# Mutating a minibinder against a Chryseobacterium DUF3887 domain-containing protein

Target sequence: MKKLLLISCISLSVFGFGQKKYTKIDDSKINQARLEVGKSFIDEYIKKCRNKDYSEFKGFLIDKRIEAELYKKLPKTCEENGKMELLDFNSAYEYDNLKYDDPVDVYIYDFKLENLPELKYASVWVYEDKNVIGSIYFSKDKPIYKKKRKK

Starting binder: QKMPSWQRDFLDDALENGYSVKVVDKTEVDGGIAYSVRIISPDDSSSSSSSQFFYKWSPDEEFEDQ

The two are predicted to dock like this:
Amino acid sequence: MKKLLLISCISLSVFGFGQKKYTKIDDSKINQARLEVGKSFIDEYIKKCRNKDYSEFKGFLIDKRIEAELYKKLPKTCEENGKMELLDFNSAYEYDNLKYDDPVDVYIYDFKLENLPELKYASVWVYEDKNVIGSIYFSKDKPIYKKKRKK
Amino acid sequence: QKMPSWQRDFLDDALENGYSVKVVDKTEVDGGIAYSVRIISPDDSSSSSSSQFFYKWSPDEEFEDQ
């Protein structure tokens, strides 16, 4: 059952609306307050890693569903990443699914990691409701996966 | 509580585009399980990727490694 649920999700996604799940937000239309919350969270994450300070993210609301895991992983992630540098803002997307319960924006920054130079982006999800932090992600590719067209 | 739709769609989109999902940790939380995962590109010769993407899962459902 557990494996079949994961396999079923994969096979059923062929008919989904994946290529319209995330819509790029024009730079002139980005919610500036929410963008700043996201950027500030990345800045604080970098600062905590630099200082080996694994205490509370003061001044932020974090999705309670993931908060414990985020703090649990913070020390190891800091050590694995090494020195981190936030570079230019890259792009913003909104998650726009008509069945969606928790509207969220994702803000993507060019990013540099000392120990993992192949990782090029830092992304932060920020909910529209009260600008709650939903996740943070360091990655090689932007976390916006569009269906590829081969041929 | 169920996994937020944007997390489910994110994981489904990654899998549809040939990425692998690896669970690297989990923590029981009120109402479910929070997971730390890595999303690994099929073209990535490096298996070391520092990433965090958290989601929450109903306690009546299990998420196995992929």
């Amino acid at each position: 059952m557990k494996k079949l649920l994961l396999i079923s999700c994969i096979s059923l996604s062929v008919f989904g609306f994946g290529q319209k799940k995330y819509t790029k937000i024009d730079d002139s239309k980005i919610n500036q307050a929410r963008l700043e919350v996201g950027k500030s969270f990345i800045d604080e994450y970098i600062k905590k890693c630099r200082n080996k300070d694994y205490s509370e993210f003061k001044g932020f609301l974090i999705d309670k569903r993931i908060e414990a895991e985020l703090y649990k992983k913070l020390p190891k992630t800091c050590e694995e990443n090494g020195k981190m540098e936030l570079l230019d803002f890259n792009s913003a997307y909104e998650y726009d699914n008509l069945k969606y319960d928790d509207p969220v924006d994702v803000y993507i920054y060019d990013f540099k990691l000392e120990n993992l130079p192949e990782l090029k982006y830092a992304s932060v999800w920020v909910y529209e409701d009260k600008n709650v932090i939903g996740s943070i992600y360091f990655s090689k590719d932007k976390p916006i996966y569009k269906k590829k067209r081969k041929k | 509580q169920k996994m937020p739709s944007w997390q489910r769609d994110f994981l489904d989109d990654a899998l549809e585009n040939g990425y692998s999902v690896k669970v690297v940790d989990k923590t029981e939380v009120d109402g479910g399980i929070a997971y730390s995962v890595r999303i690994i590109s099929p073209d990535d010769s490096s298996s070391s990727s520092s990433s965090q993407f958290f989601y929450k899962w109903s306690p009546d459902e299990e998420f196995e490694d992929q």

All structures and binding outcomes here come from computed predictions, not measurements.

## The helix and its surroundings

The first mutant changed the binder's L to A at position 15 and E to L at position 62, where neither residue had a lasting target contact. Predicted affinity was about the same, so the starting design remained the running best. Neither replacement engaged the target, which probably explains the indifference.

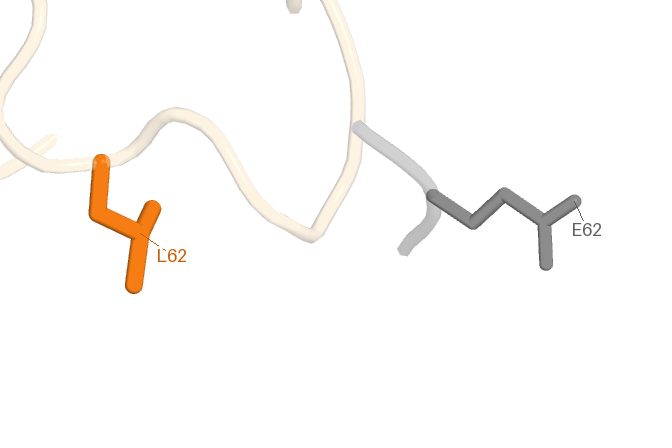
E to L at position 62, with the old binder laid onto the new pose, the old side chain gray and the new one orange; target residues, blue in other close-ups, are too distant to draw. Here and below, any dashes link polar atoms that lie close in one sampled model; the text goes by what most predictions agree on, which may be fewer bonds.

The next mutant combined W to F at position 6 with Q to R at position 52. The helix residue W6 sat among target Y95, V104, W125, Y127 and G134 and hydrogen-bonded to Y127, while loop residue Q52 hydrogen-bonded to target T77. Predicted affinity fell sharply, and the binder could not be placed reliably. Phenylalanine lacks the indole's size and NH donor, a plausible cause, although neither mutation was tested alone.

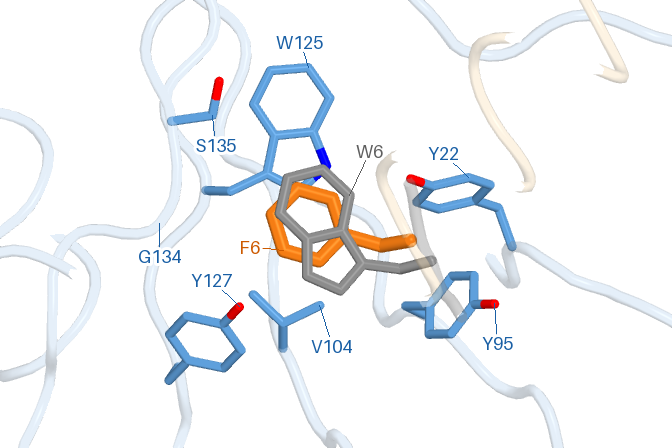
W to F at position 6, with target Y95, V104, W125 and Y127.

W to V at position 6 probed the same pocket, together with I to W at position 39, a strand residue resting on target Y137. The predicted effect was strongly negative. No dependable pose emerged, perhaps because valine would leave much of the pocket empty.

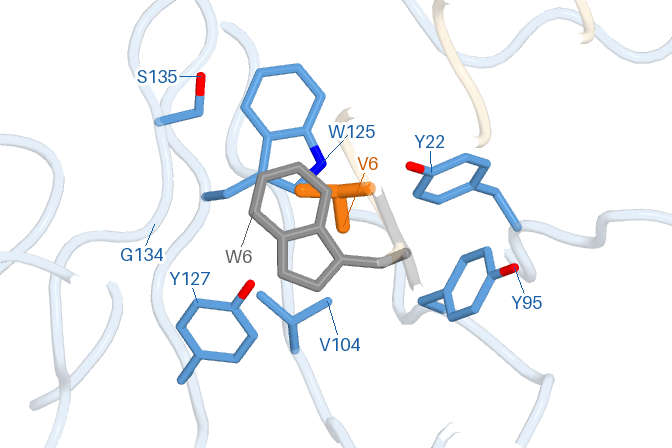
W to V at position 6, with target Y95, V104, W125 and Y127.

Another mutant carried S to Y at position 5, W to I at position 6 and N to D at position 17. Besides W6 in its pocket, S5 had grazed target Y95 and Y100, and N17 had leaned on target Y145. Predicted affinity was far lower, again without a trustworthy pose. All three mutants lacking W6 behaved alike, pointing to that tryptophan as an anchor.

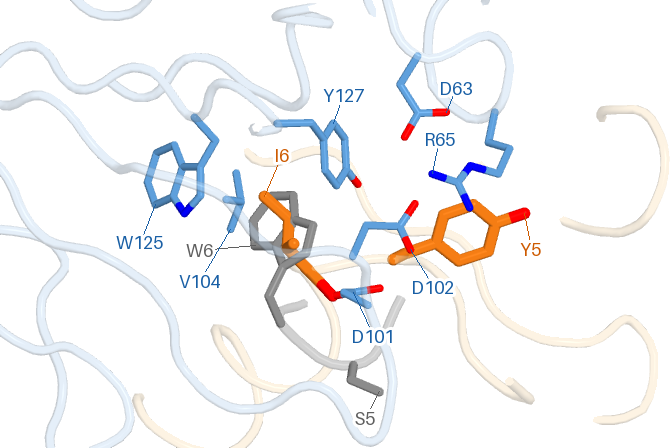
W to I at position 6 and S to Y at position 5, with target R65, V104, W125 and Y127.

Next came D to Y at position 13, V to Y at position 24 and K to Y at position 26. D13 formed a salt bridge with target K21 and touched Y145, V24 had no stable contact, and the K26 backbone hydrogen-bonded to target K72. Predicted affinity fell. In a shifted pose, binder Y13 still met target Y145, binder Y24 reached target K73, and the backbone bond survived. Losing the K21 salt bridge may have contributed.

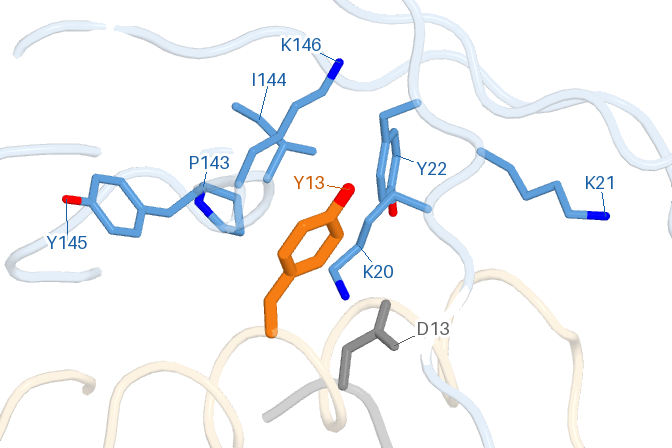
D to Y at position 13, with target K21, Y22 and Y145.

D to S at position 9 was paired with F to V at position 53. D9 made a salt bridge to target K21 and a hydrogen bond to Y95, while F53 lay against target W125 and S135. The predicted effect was neutral, and neither mutation was kept. S9 retained only packing on target Y95, and V53 merely brushed target I136 and Y137, so the lost contacts seemed dispensable in this pose.

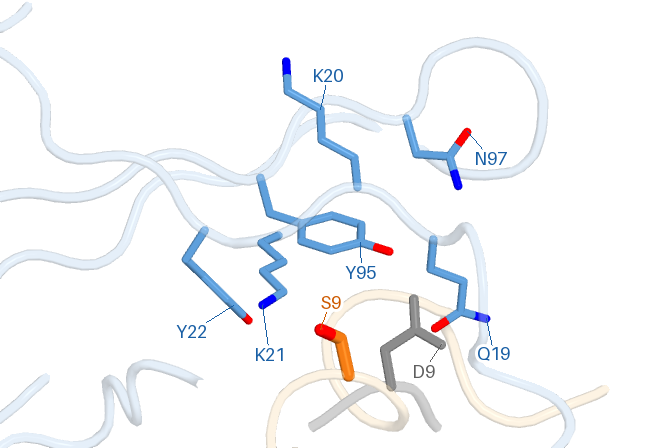
D to S at position 9, with target K21, Y95 and N97.

## Strands, loop and the target's aromatic face

Y to F at position 35 altered a strand residue that skimmed target E69, and the accompanying D to L at position 43 altered a loop residue with no regular partner. Predicted affinity hardly moved, leaving the running best in place. F35 still skimmed E69 and L43 only grazed target K148, so both sites looked peripheral.

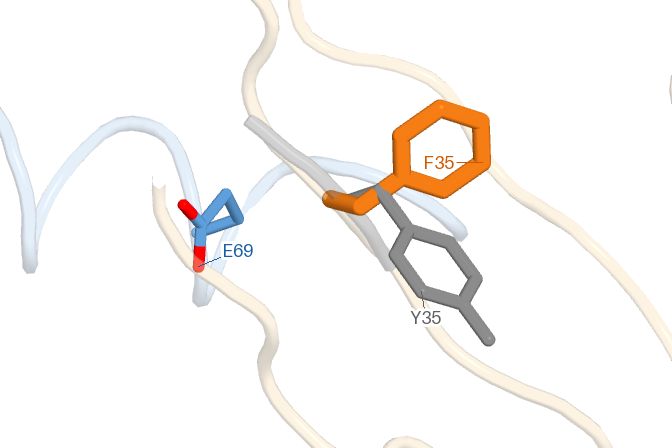
Y to F at position 35, with target E69.

The following mutant made Q to F at position 52, replacing the hydrogen-bond partner of target T77, and E to D at position 62, off the interface. Predicted affinity rose, and this became the running best. F52 settled against target W125, S135 and Y137, while D62 stayed unengaged. Ring packing on that largely aromatic surface is the likelier explanation, though it was not isolated.

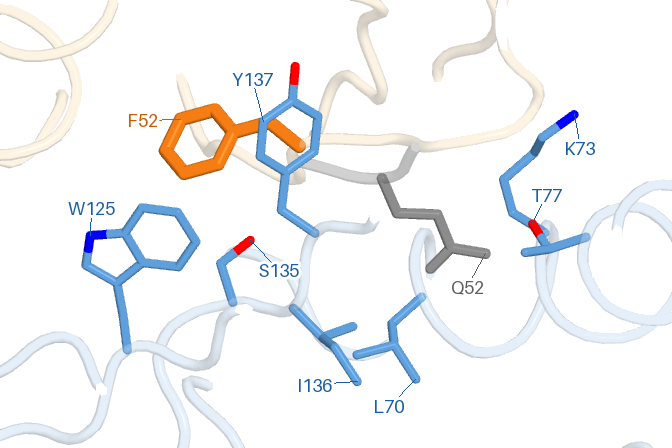
Q to F at position 52, with target T77, W125, S135 and Y137.

On that background came F to L at position 10 and W to Y at position 57. F10 had touched target W125, Y137, P143 and Y145, whereas W57 had no persistent contact. The predicted effect was positive, and both were carried forward. L10 packed against target Y22, W125 and Y145, and Y57 remained free. New hydrogen bonds joined binder S5, N17 and I39 to target Y95, Y145 and Y137, respectively. A smaller side chain may have let the helix seat better, but the mutations cannot be credited separately.

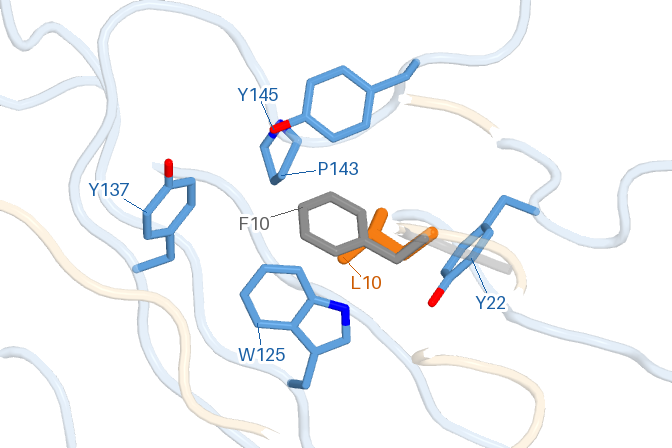
F to L at position 10, with target Y22, W125, Y137, P143 and Y145.

Three mutations then came together: F to R at position 52, Y to F at position 55 and K to V at position 56. F52 had occupied the aromatic face, Y55 had rested on target R65, and K56 by then had no steady partner. Predicted affinity was higher, giving a new running best with a shifted pose. R52 formed a salt bridge with target E80, hydrogen-bonded to N81, lay along L119 and F138, and paired backbones with F138. F55 packed against the target's I66, E69, L70 and K73, while V56 just grazed I66. Charge pairing and ring burial plausibly both helped. Arginine's fit here also suggests that the earlier mutant containing it suffered mainly from losing W6.

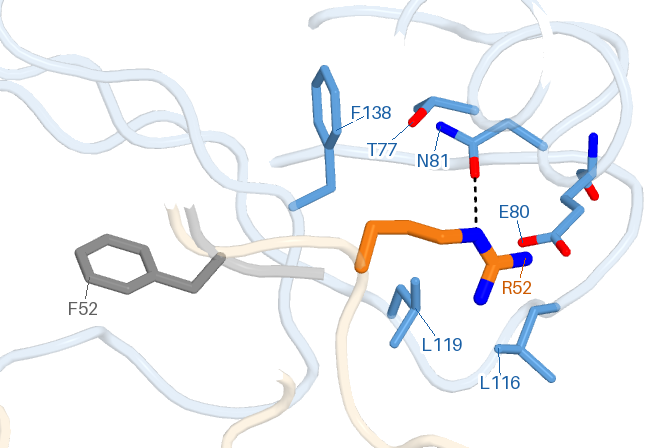
F to R at position 52, with the old binder laid onto the new pose beside target E80, N81, L119 and F138.

## Along the target's helix

V to A at position 29, which lightly touched target R65 and A68, was combined with S to P at position 47, a loop site without stable contacts. Predicted affinity was essentially unchanged, and the running best stood. A29 only brushed target K64 and R65, and P47 found no partner, consistent with both lying outside the core.

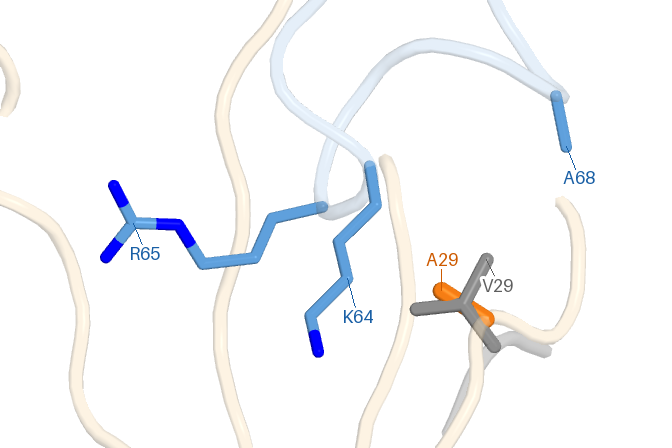
V to A at position 29, with target K64, R65 and A68.

V to A at position 29 recurred with F to V at position 53 and F to I at position 63. By now F53 lay on target K73 and K76, and F63 on target I7. The predicted effect was negative. A29 packed on target R65, but V53 kept only K73 and I63 lost contact. Since A29 had been tolerated, losing one or both rings was the probable cause. Valine at 53 had been tolerated too, but when that position faced different neighbours.

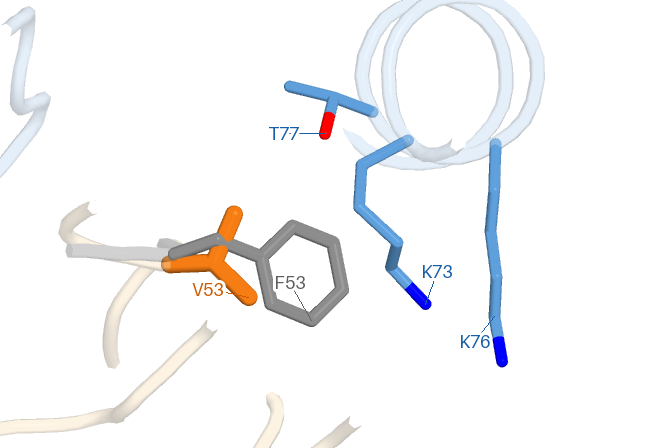
F to V at position 53, with target K73, K76 and T77.

Another mutant made R to N at position 38, F to R at position 55 and E to Y at position 64. F55 had covered the patch around target L70, while R38 grazed target E80 and E64 grazed target M1 and L5. Predicted affinity fell. R55 still reached target I66, E69 and L70 but lost K73, and N38 and Y64 made no lasting contacts. A charged side chain probably suits this partly hydrophobic patch less well than a ring.

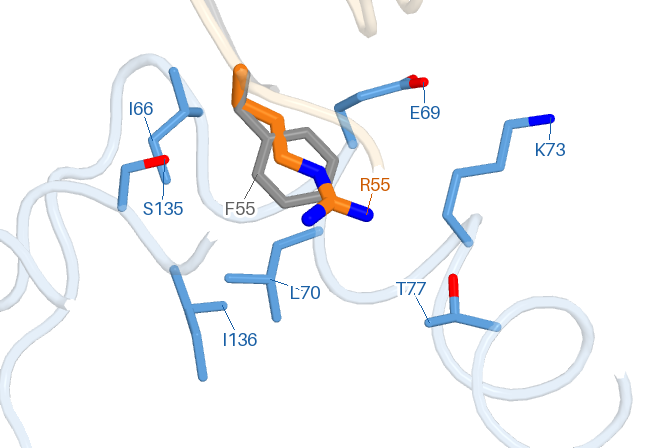
F to R at position 55, with target I66, E69, L70 and K73.

## Across the binder's helix and sheet

A to L at position 14, against target Y145, came with V to L at position 29, at the fringe near target R65 and A68. Predicted affinity stayed level, so neither was kept. L14 still touched target Y145 and L29 rested on target R65, suggesting that extra bulk at these edges added little.

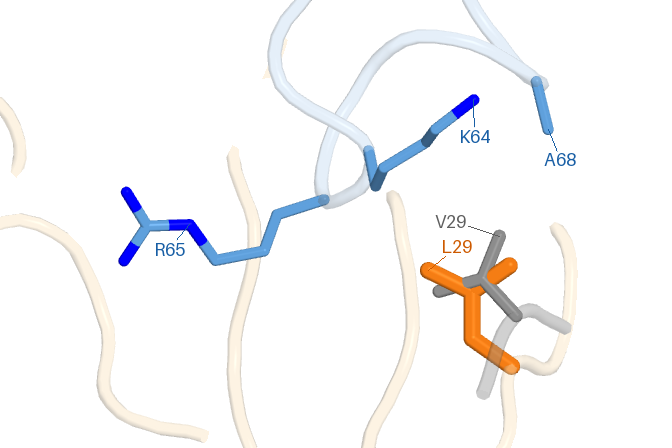
V to L at position 29, with target K64, R65 and A68.

F to R at position 54 and F to Q at position 55 changed adjacent strand residues. F54 had packed on target W125 and Y137, and F55 on the target's L70 patch. Predicted affinity fell steeply. The pose moved, with R54 only skimming target I66 and E69, Q55 retaining just I66, and binder R52 losing its hydrogen bond to target N81. The polar pair likely removed much of the interface's hydrophobic core.

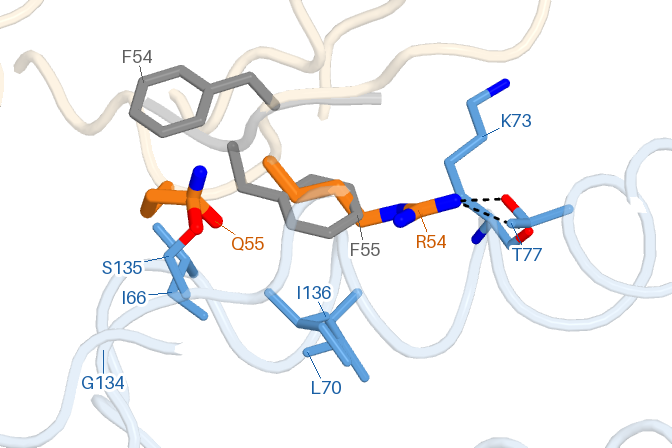
F to R at position 54 and F to Q at position 55, with target I66, L70, K73 and S135.

L to N at position 10 was tried with D to F at position 25 and S to P at position 50. L10 had touched target W125 and Y145, D25 had formed salt bridges with target K72 and K73, and S50 had paired backbones with target K140. Predicted affinity was lower. N10 kept target Y145 and hydrogen-bonded to the P143 backbone but lost W125. F25 packed on both lysines without pairing charges, and P50, which has no backbone NH, met target L119 and lost the K140 bond. Any of these losses could have mattered.

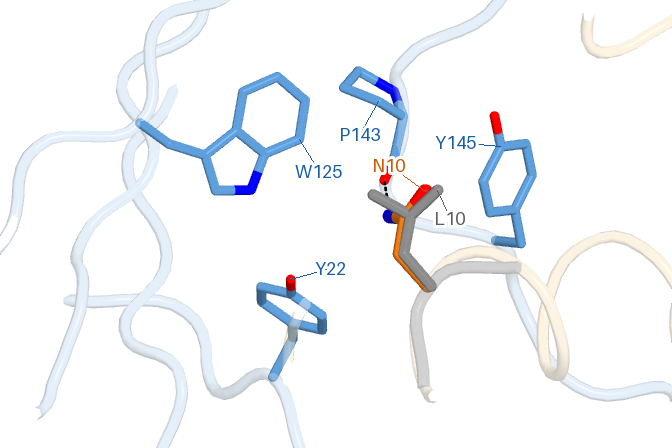
L to N at position 10, with target Y22, W125, P143 and Y145.

## The whole interface

The overall best design carried L10, R52, F55, V56, Y57 and D62, and its predicted affinity was far higher than the starting binder's.

Final binder: QKMPSWQRDLLDDALENGYSVKVVDKTEVDGGIAYSVRIISPDDSSSSSSSRFFFVYSPDEDFEDQ

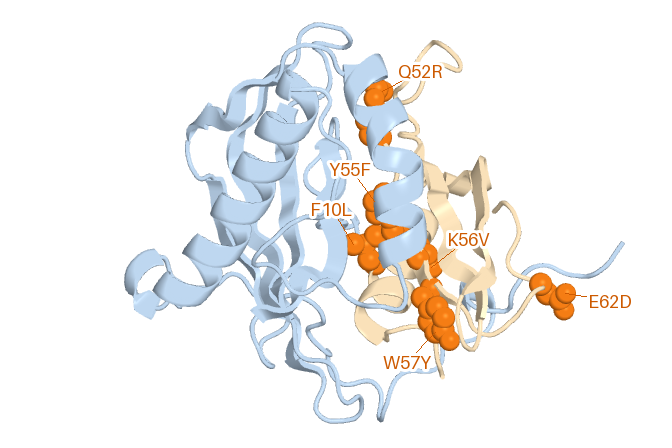
The final complex, with the target pale blue, the binder pale orange and side chains that differ from the start as orange spheres.

The predictions favor tryptophan at binder position 6, filling the pocket lined by target Y95, V104, W125 and Y127. They also favor leucine at 10 and phenylalanine at 54 against target W125, phenylalanine at 55 on the target's I66 and L70, and arginine at 52 reaching target E80 and N81.

With less certainty, because mutations came in groups, they favor acids at 13 and 25 opposite the target's lysines, rings at 53 and 63, and a backbone at 50 free to bond with target K140. They argue against shrinking W6 or making 54 and 55 polar, and probably 10 as well. Mutations at peripheral sites such as 15, 29, 35, 43 and 47 offered no predicted gain.